# Side-chain swaps in a nanobody against a MerR family regulator

The target was a MerR family transcriptional regulator from Pseudomonadota, possibly a single domain of it: MQTDITLSFEEIVRIGQCRREWLLELIEEDIISIEGRPEQAQFSGFQLARVRRAARISRDFDAGIPALGLIMRLLDEVEELRKPRPQADAAETV

The starting binder was a nanobody (VHH): AVQLQASGGGFVQPGGSLRLSCAASGFTSDLIAAGWFRQAPGKEREFVSAILWDVGRTYYADSVKGRFTISRDNSKNTVYLQMNSLRAEDTATYYCARALELRSPGVGDPSDYDVWGQGTQVTVSS

Structure prediction before any mutation:
Amino acid sequence: MQTDITLSFEEIVRIGQCRREWLLELIEEDIISIEGRPEQAQFSGFQLARVRRAARISRDFDAGIPALGLIMRLLDEVEELRKPRPQADAAETV
Amino acid sequence: AVQLQASGGGFVQPGGSLRLSCAASGFTSDLIAAGWFRQAPGKEREFVSAILWDVGRTYYADSVKGRFTISRDNSKNTVYLQMNSLRAEDTATYYCARALELRSPGVGDPSDYDVWGQGTQVTVSS
Repeated sequence: MQTDITLSFEEIVRIGQCRREWLLELIEEDIISIEGRPEQAQFSGFQLARVRRAARISRDFDAGIPALGLIMRLLDEVEELRKPRPQADAAETV
Repeated sequence: AVQLQASGGGFVQPGGSLRLSCAASGFTSDLIAAGWFRQAPGKEREFVSAILWDVGRTYYADSVKGRFTISRDNSKNTVYLQMNSLRAEDTATYYCARALELRSPGVGDPSDYDVWGQGTQVTVSS
């Protein structure tokens, strides 16, 4: 859509206010999932939000990549567990 | 507290131009995007334009593309909307807004905007 964010690697580094090498490590560890090579990938608004969240956690806890990966996976699981549990087909039709 | 002040609205004939401004006070470094939305009486608020602050990437609704131009002045913490070739259907209250954190894939969802101005009226009539 014309409002969807599609950012290059360099743009997400700038908006996310992070180091290139650090973002590459996030991608390497699958904390940020992309298709293809980072230099050619397009990043969505969801990935931007995830990069910024990871940066805040890293800064706030002085967390290295292994700890950050665990924290992000746990936060993903907590968010999944807190969603209302739709029964059957109602969730799949949306 | 961050506050947004929109200005520059008014009455204009079809084909005319207006320039809206939206200055922020107390605003600093958390900004991802600035946007303009509009709402005509009896209608839902709709996306007009947005800019990603740090990289300057701009977005426009199809109905205004080619006629409106969004820009920003970082030193004045102000976003602008230059509106050219105005039409009667552009008549609305125009709201500026700032997004501090995006929760959707794009910039067009009003629910992603955390801070809103009071609006400025644009009326296009002969």

All structures and binding outcomes here were predicted by computation, and none was measured. Numbering runs sequentially along each chain and follows no antibody scheme.

## The site

The site combined the target's N-terminal loop, M1 to L7, with helical surfaces around E11 to I15 and G45 to R59. It offered exposed backbone for hydrogen bonds, hydrophobic side chains and several arginines.

In the starting model, the binder's CDR3 paired backbone to backbone with the target, V107 with target T3 and P105 with target I5 and G45. Binder E101 formed a salt bridge with target R56. CDR2 lay against target E11, R14 and I15, CDR1 met target R52, and framework residues rested on the target's N-terminal loop.

## Y59T

Given Y59T, the mutant was expected to bind about as well as the starting design, which remained the running best. The framework tyrosine had rested against target T3 and I5, whereas threonine only grazed these and Q2. Binder V107 also lost its packing against target T3, while binder P105 gained contact with target D4. The aromatic ring seemed dispensable in this setting.

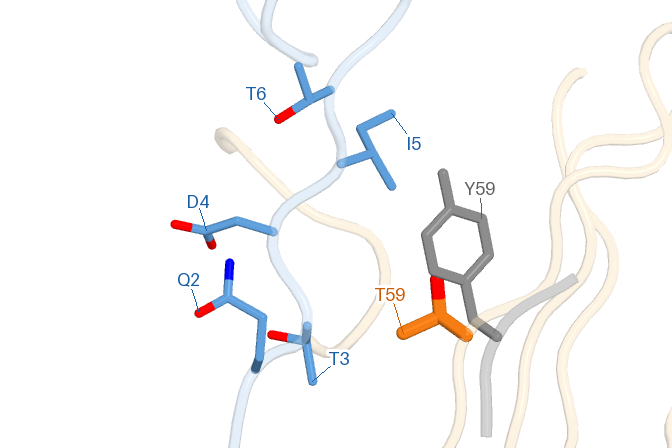
Y59T is shown with the old side chain in gray, the new one in orange, and target Q2, T3, D4, I5 and T6 in blue. Only one of the repeated predictions is pictured each time, with dashes for its possible hydrogen bonds; some don't hold up in repeat predictions, and the text doesn't count them.

## L100Y

L100Y made the binder superior to the running best in predicted binding, and it was carried forward. The CDR3 leucine had brushed target R52, and the tyrosine made no steady target contact. The only gain was binder P105 against target D4, so the contacts did little to explain the result. Tyrosine may have supported the shape of the loop.

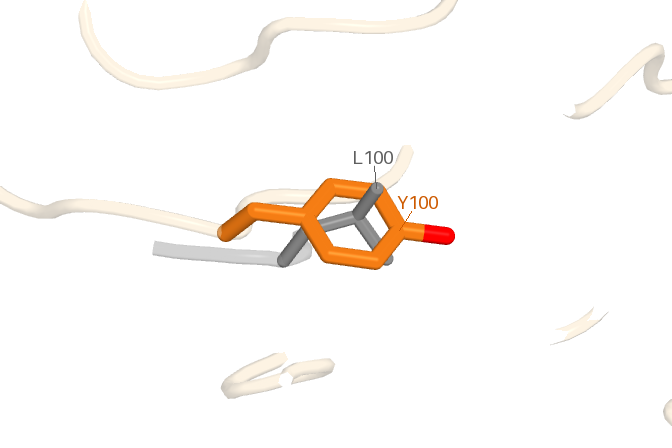
L100Y is shown with no target residue close enough to be drawn.

## Y59Q

For this binder, Y59Q was predicted to hinder binding, and it was dropped. Tyrosine had lain against target T3 and I5, but the mutant could not be placed reliably on the target, leaving its contacts unknown. Since threonine had been tolerated, loss of the ring alone was an unlikely explanation.

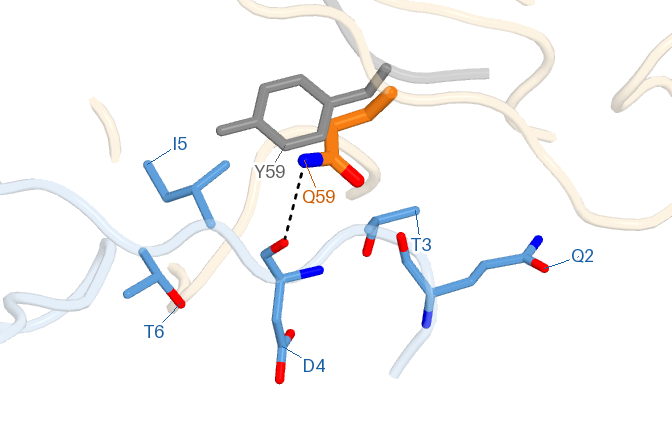
Y59Q is shown beside target Q2, T3, D4, I5 and T6.

## V55I

On this prediction, V55I would make binding stronger, so the mutant became the running best. Valine in CDR2 had touched target R14 and I15, and isoleucine reached E11 as well, although binder L52 and Y59 lost their packing against target I5. The extra carbon plausibly fitted better against target I15 and the aliphatic stems of its charged neighbors.

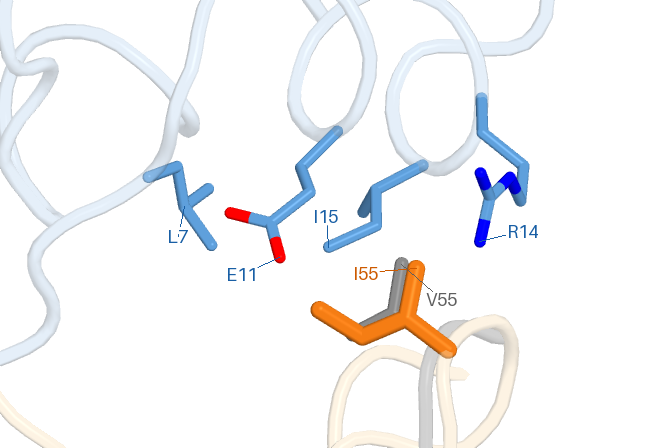
V55I is shown with target L7, E11, R14 and I15.

## I32Q and R103K

Given I32Q and R103K, the mutant was expected to fall short of the running best, and neither swap was kept. In CDR1, glutamine retained isoleucine's contact with target R52 and added L48. In CDR3, lysine skimmed target F46 just as arginine had.

Binder D54 and E101 gained salt bridges to target R52 and R53, respectively, and binder L52 regained target I5, while binder P105 lost target D4. A polar amide beside a target leucine may have cost more than these gains repaid, but the swaps were not tested separately.

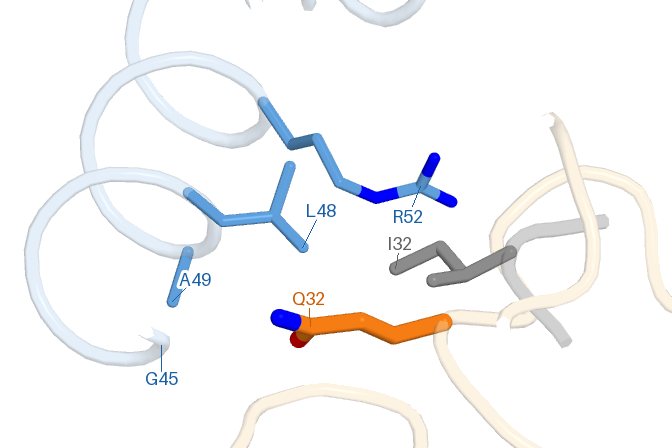
I32Q is shown with target G45, L48, A49 and R52.

## I55V and P105N

Together, I55V and P105N made the binder superior in modelled binding, giving a new running best. Valine kept isoleucine's partners, target E11, R14 and I15. In CDR3, asparagine preserved proline's backbone pairing with target I5 and its packing against F46. It gave up target D4 and the backbone pairing with G45, but hydrogen bonded to the backbone of G45 and F46. Elsewhere, binder S29 reached target Q17 and binder D62 reached target M1, while binder D30 lost a salt bridge to target R52.

With valine restored, this mutant differed from the earlier, lower-ranked L100Y mutant only by P105N, which isolated that swap's benefit. A short amide is well suited to the exposed backbone at the start of a helix, and that was probably its role here.

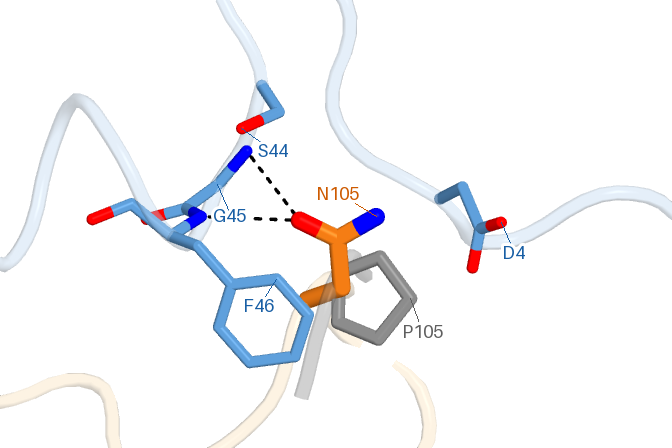
P105N is shown with target D4, S44, G45 and F46.

## I32L, V55I and A99I

The combination of I32L, V55I and A99I was predicted to help binding, and all were carried forward. Binder L32 added target L48 to the existing contact with R52, I55 kept valine's partners, and position 99 stayed without steady target contact. Binder L102 now settled against target I5, G45 and L48, while binder S29 lost its bond to target Q17.

Closer hydrophobic packing around target L48 was a reasonable explanation. V55I had been favorable alone, but each swap's share in this mutant was unresolved.

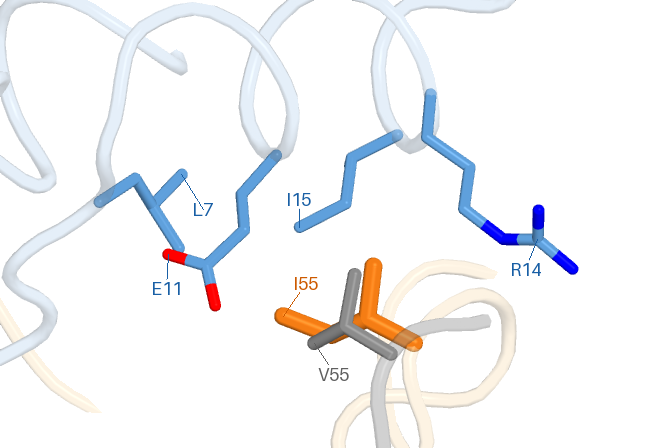
V55I is shown beside target L7, E11, R14 and I15.

## S104V

On this prediction, S104V would weaken binding, so serine stayed. It had lightly touched target G45 and F46, and valine grazed only F46. Nearby, binder L102 lost target L48 and A49, and binder N105 lost its backbone pairing with target I5 while gaining contact with S44. A beta-branched side chain may have distorted this part of CDR3.

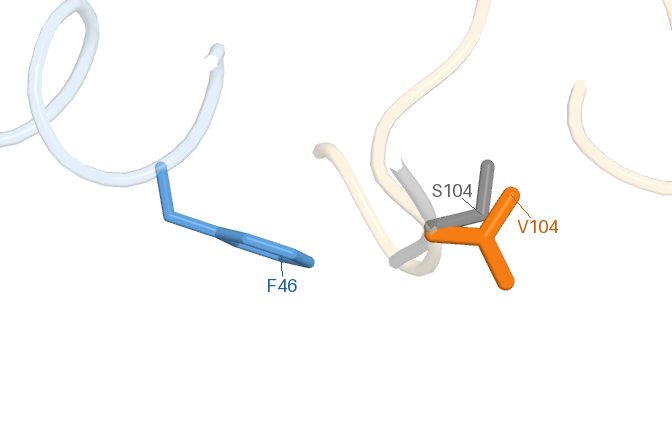
S104V is shown near target F46, with the old binder laid onto the new pose.

## N105Y

Given N105Y, the mutant was expected to bind less well than the running best, and it was set aside. Tyrosine retained the backbone pairing with target I5 and the packing against F46, but lost the hydrogen bonds to the backbone of G45 and F46. With no other contacts changed, this suggested that those bonds were what made asparagine valuable.

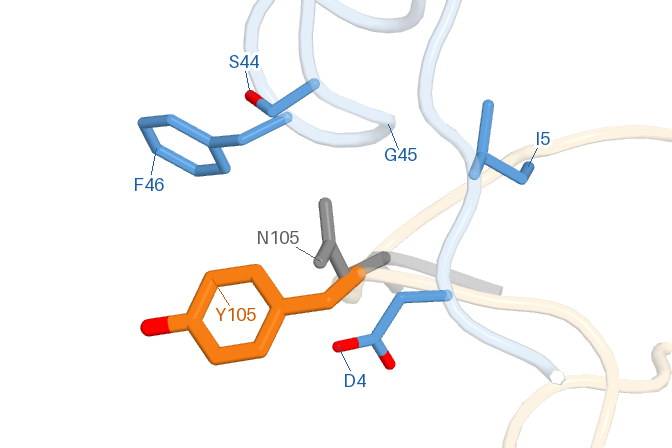
N105Y is shown with target D4, I5, S44, G45 and F46.

## D30Q, L52V and N105M

D30Q, L52V and N105M left the binder far inferior to the running best in predicted binding, and none was kept. In CDR1, position 30 exchanged its salt bridge with target R59 and its backbone hydrogen bond to R52 for a bond to the I15 backbone and contact with Q17. In CDR2, L52 had skimmed target I5, L7 and I15, whereas valine reached only I15.

Binder M105 retained just the backbone pairing with target I5, and binder L102 lost target A49. Any of these losses could have contributed.

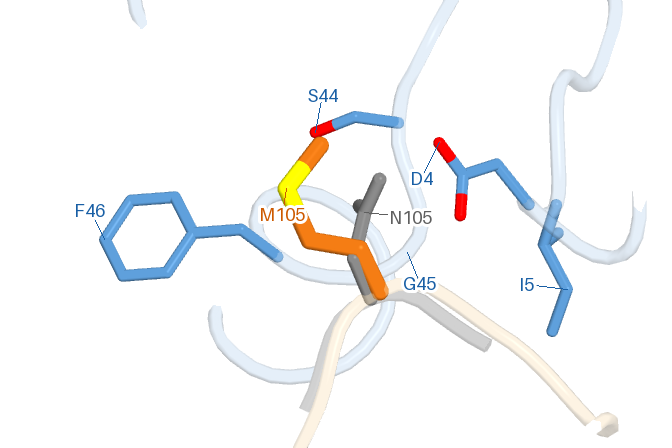
N105M is shown with target D4, I5, S44, G45 and F46.

## R57S and S104M

For this binder, R57S with S104M was predicted to hinder binding, and the running best stood. Arginine in CDR2 had formed a salt bridge with target E11 and a hydrogen bond to the T6 backbone, whereas the short, neutral serine scarcely reached E11. Position 104 remained in light contact with target G45 and F46. Losing the arginine was the more visible cause, though methionine could not be excluded.

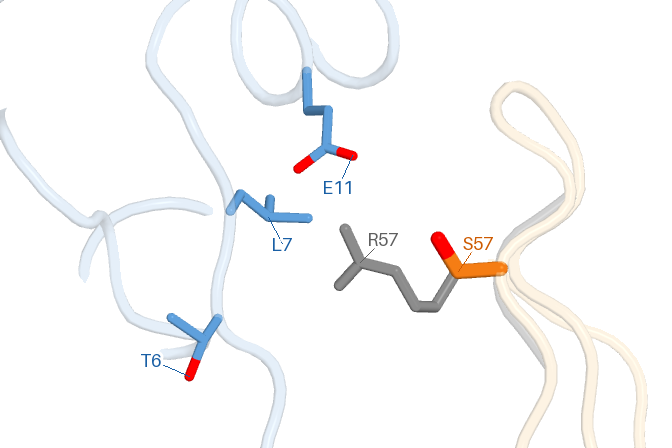
R57S is shown with target T6, L7 and E11.

## L102F

On this prediction, L102F would make binding much weaker, so leucine was retained. It had nestled among target I5, G45, L48 and A49, while phenylalanine held only I5 and G45. Binder L32 also lost target L48, binder D30 lost its bond to target R52, and binder N105 traded its bond to target F46 for contact with S44. The ring was probably too bulky for this hollow and displaced its neighbors.

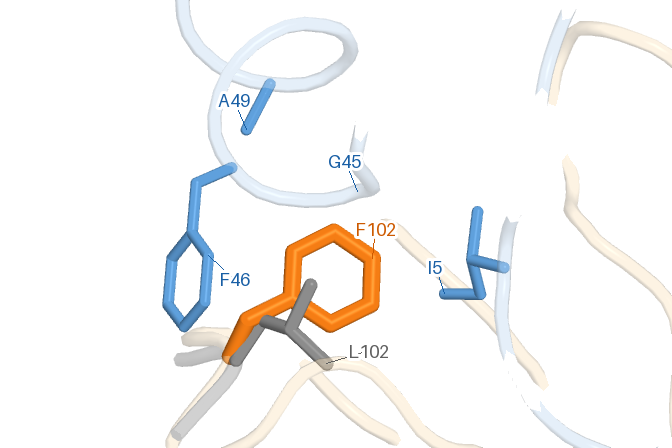
L102F is shown with target I5, G45, F46 and A49, with the old binder laid onto the new pose.

## L32Y

Given L32Y, the mutant was expected to fall far short of the running best, and it was discarded. Leucine had lain against target L48 and R52, whereas tyrosine met L48 and I5. Binder L102 lost that same I5, and binder N105 again exchanged its bond to target F46 for contact with S44. Tyrosine appeared to intrude on space used by CDR3.

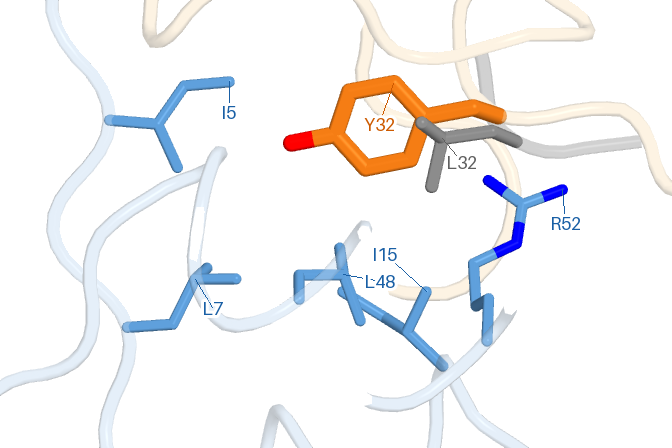
L32Y is shown with target I5, L7, I15, L48 and R52.

## L52F

L52F made the binder inferior to the running best in computed binding, and it was not kept. Phenylalanine pressed against target I5, L7 and I15, which leucine had only brushed, but binder N105 lost its hydrogen bond to the target F46 backbone. The fuller packing may have come at the price of a poorer seat for CDR3.

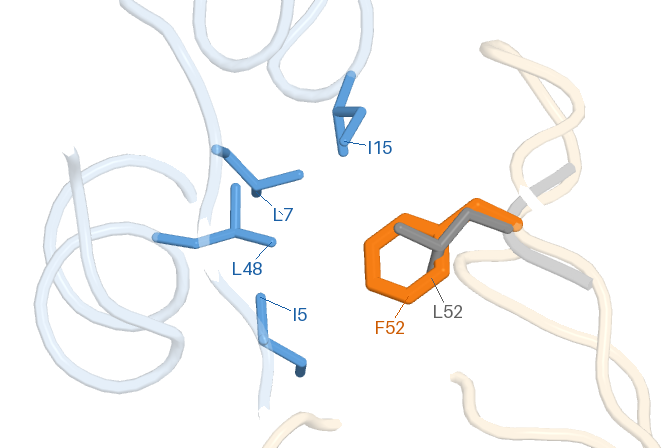
L52F is shown with target I5, L7, I15 and L48.

## Y100I and G106L

Y100I with G106L was predicted to hinder binding severely, and both were dropped. In the running best, Y100 made a backbone hydrogen bond to target R52, whereas isoleucine had no steady contact. G106 had skimmed target T3, D4 and I5, and leucine leaned on D4.

Binder L102 lost target L48 and A49, and binder D54 lost its bond to target R14. New polar contacts, from binder L31 and D54 to target R52 and from binder N105 to target I5, evidently did not compensate. Either swap might have reshaped CDR3, for instance by removing glycine's backbone freedom.

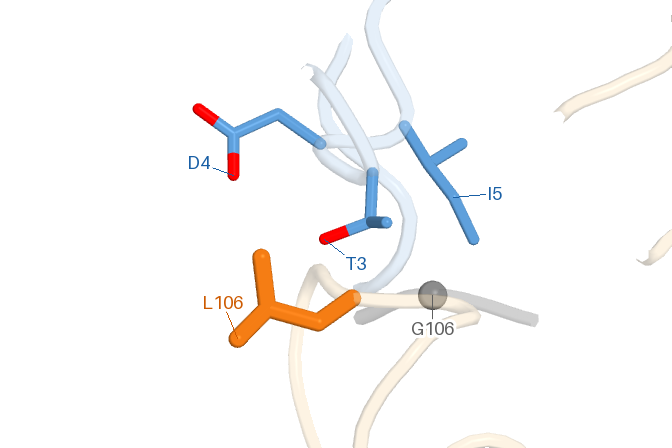
G106L is shown with target T3, D4 and I5.

## D54H, I55D and N105V

On this prediction, D54H, I55D and N105V would make binding far weaker, and the running best was unchanged. Histidine replaced binder D54's hydrogen bonds to target R14 and Q17 with packing against I15. Binder D55 gave up isoleucine's packing and gained a salt bridge to target R14, but sat close to the like charge of target E11.

Binder V105 touched target D4 but lacked the bonds to the G45 and F46 backbone, and binder L102 lost target A49. Repulsion and lost hydrogen bonds were both plausible causes.

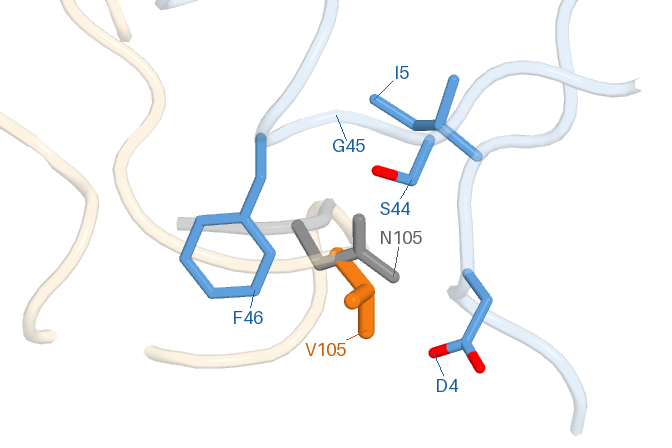
N105V is shown with target D4, I5, S44, G45 and F46.

## D30K and Y59H

Given D30K and Y59H, the mutant was expected to trail the running best, and neither swap was adopted. Lysine lost the aspartate's links to target R52 and R59 and rested against Q17. Histidine traded tyrosine's packing against target T3 for a hydrogen bond to the Q2 backbone.

Binder D62 and K65 also bonded to target Q2, while binder L32 and L102 lost target L48 and A49, respectively. A positive charge probably suited the arginine-rich helix poorly, although its effect was not isolated.

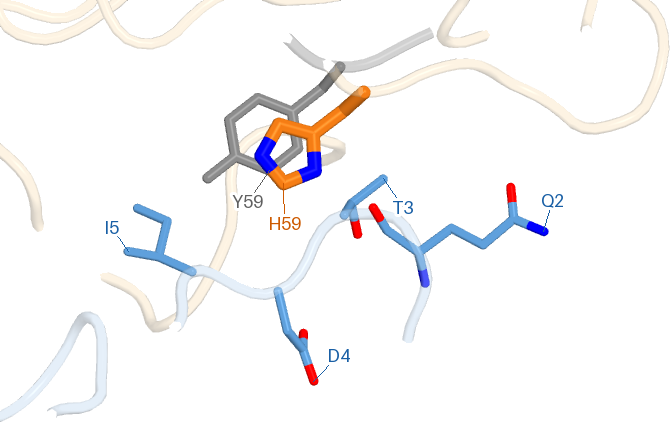
Y59H is shown with target Q2, T3, D4 and I5.

## The overall best

The best design was the mutant made by I32L, V55I and A99I, which also carried L100Y and P105N. It was predicted to bind far better than the start, and its interface was modelled with confidence.

Its sequence was: AVQLQASGGGFVQPGGSLRLSCAASGFTSDLLAAGWFRQAPGKEREFVSAILWDIGRTYYADSVKGRFTISRDNSKNTVYLQMNSLRAEDTATYYCARIYELRSNGVGDPSDYDVWGQGTQVTVSS

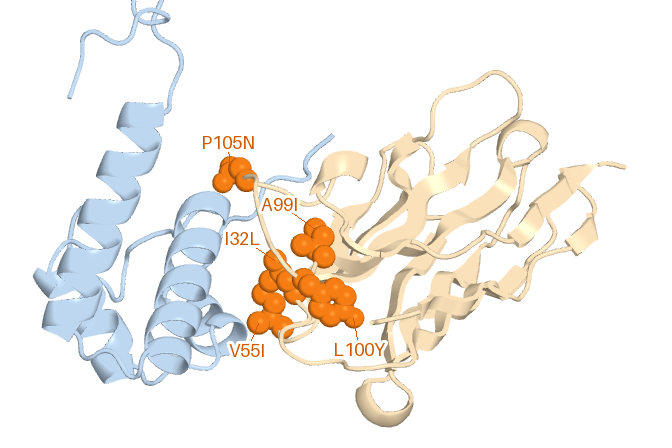
The whole final complex is shown with the target in pale blue, the binder in pale orange, and the side chains that differ from the start as orange spheres.

## What this target wants from a binder

The predictions favored a CDR3 that paired its backbone with target T3 and I5, through binder V107 and N105. Asparagine was the preferred side chain at 105, apparently because it also bonded to the backbone of target G45 and F46.

They favored aliphatic side chains of moderate size for packing: leucines at binder 32 and 102 around target L48, leucine at binder 52, and isoleucine at binder 55 against target I15. Around these, the best model matched charges, pairing binder D30, E101 and R57 with target R59, R56 and E11, respectively, while binder D54 hydrogen bonded to target R14 and Q17. Tyrosine was preferred at binder 100 despite little direct contact, and binder 59 tolerated threonine but not glutamine.

The predictions disfavored aromatic rings at binder 32, 52, 102 and 105, even where a ring added contacts. Less certainly, since most such swaps came in combination, they argued against enlarging binder S104 or G106, removing the matched charges, or placing an acid beside target E11.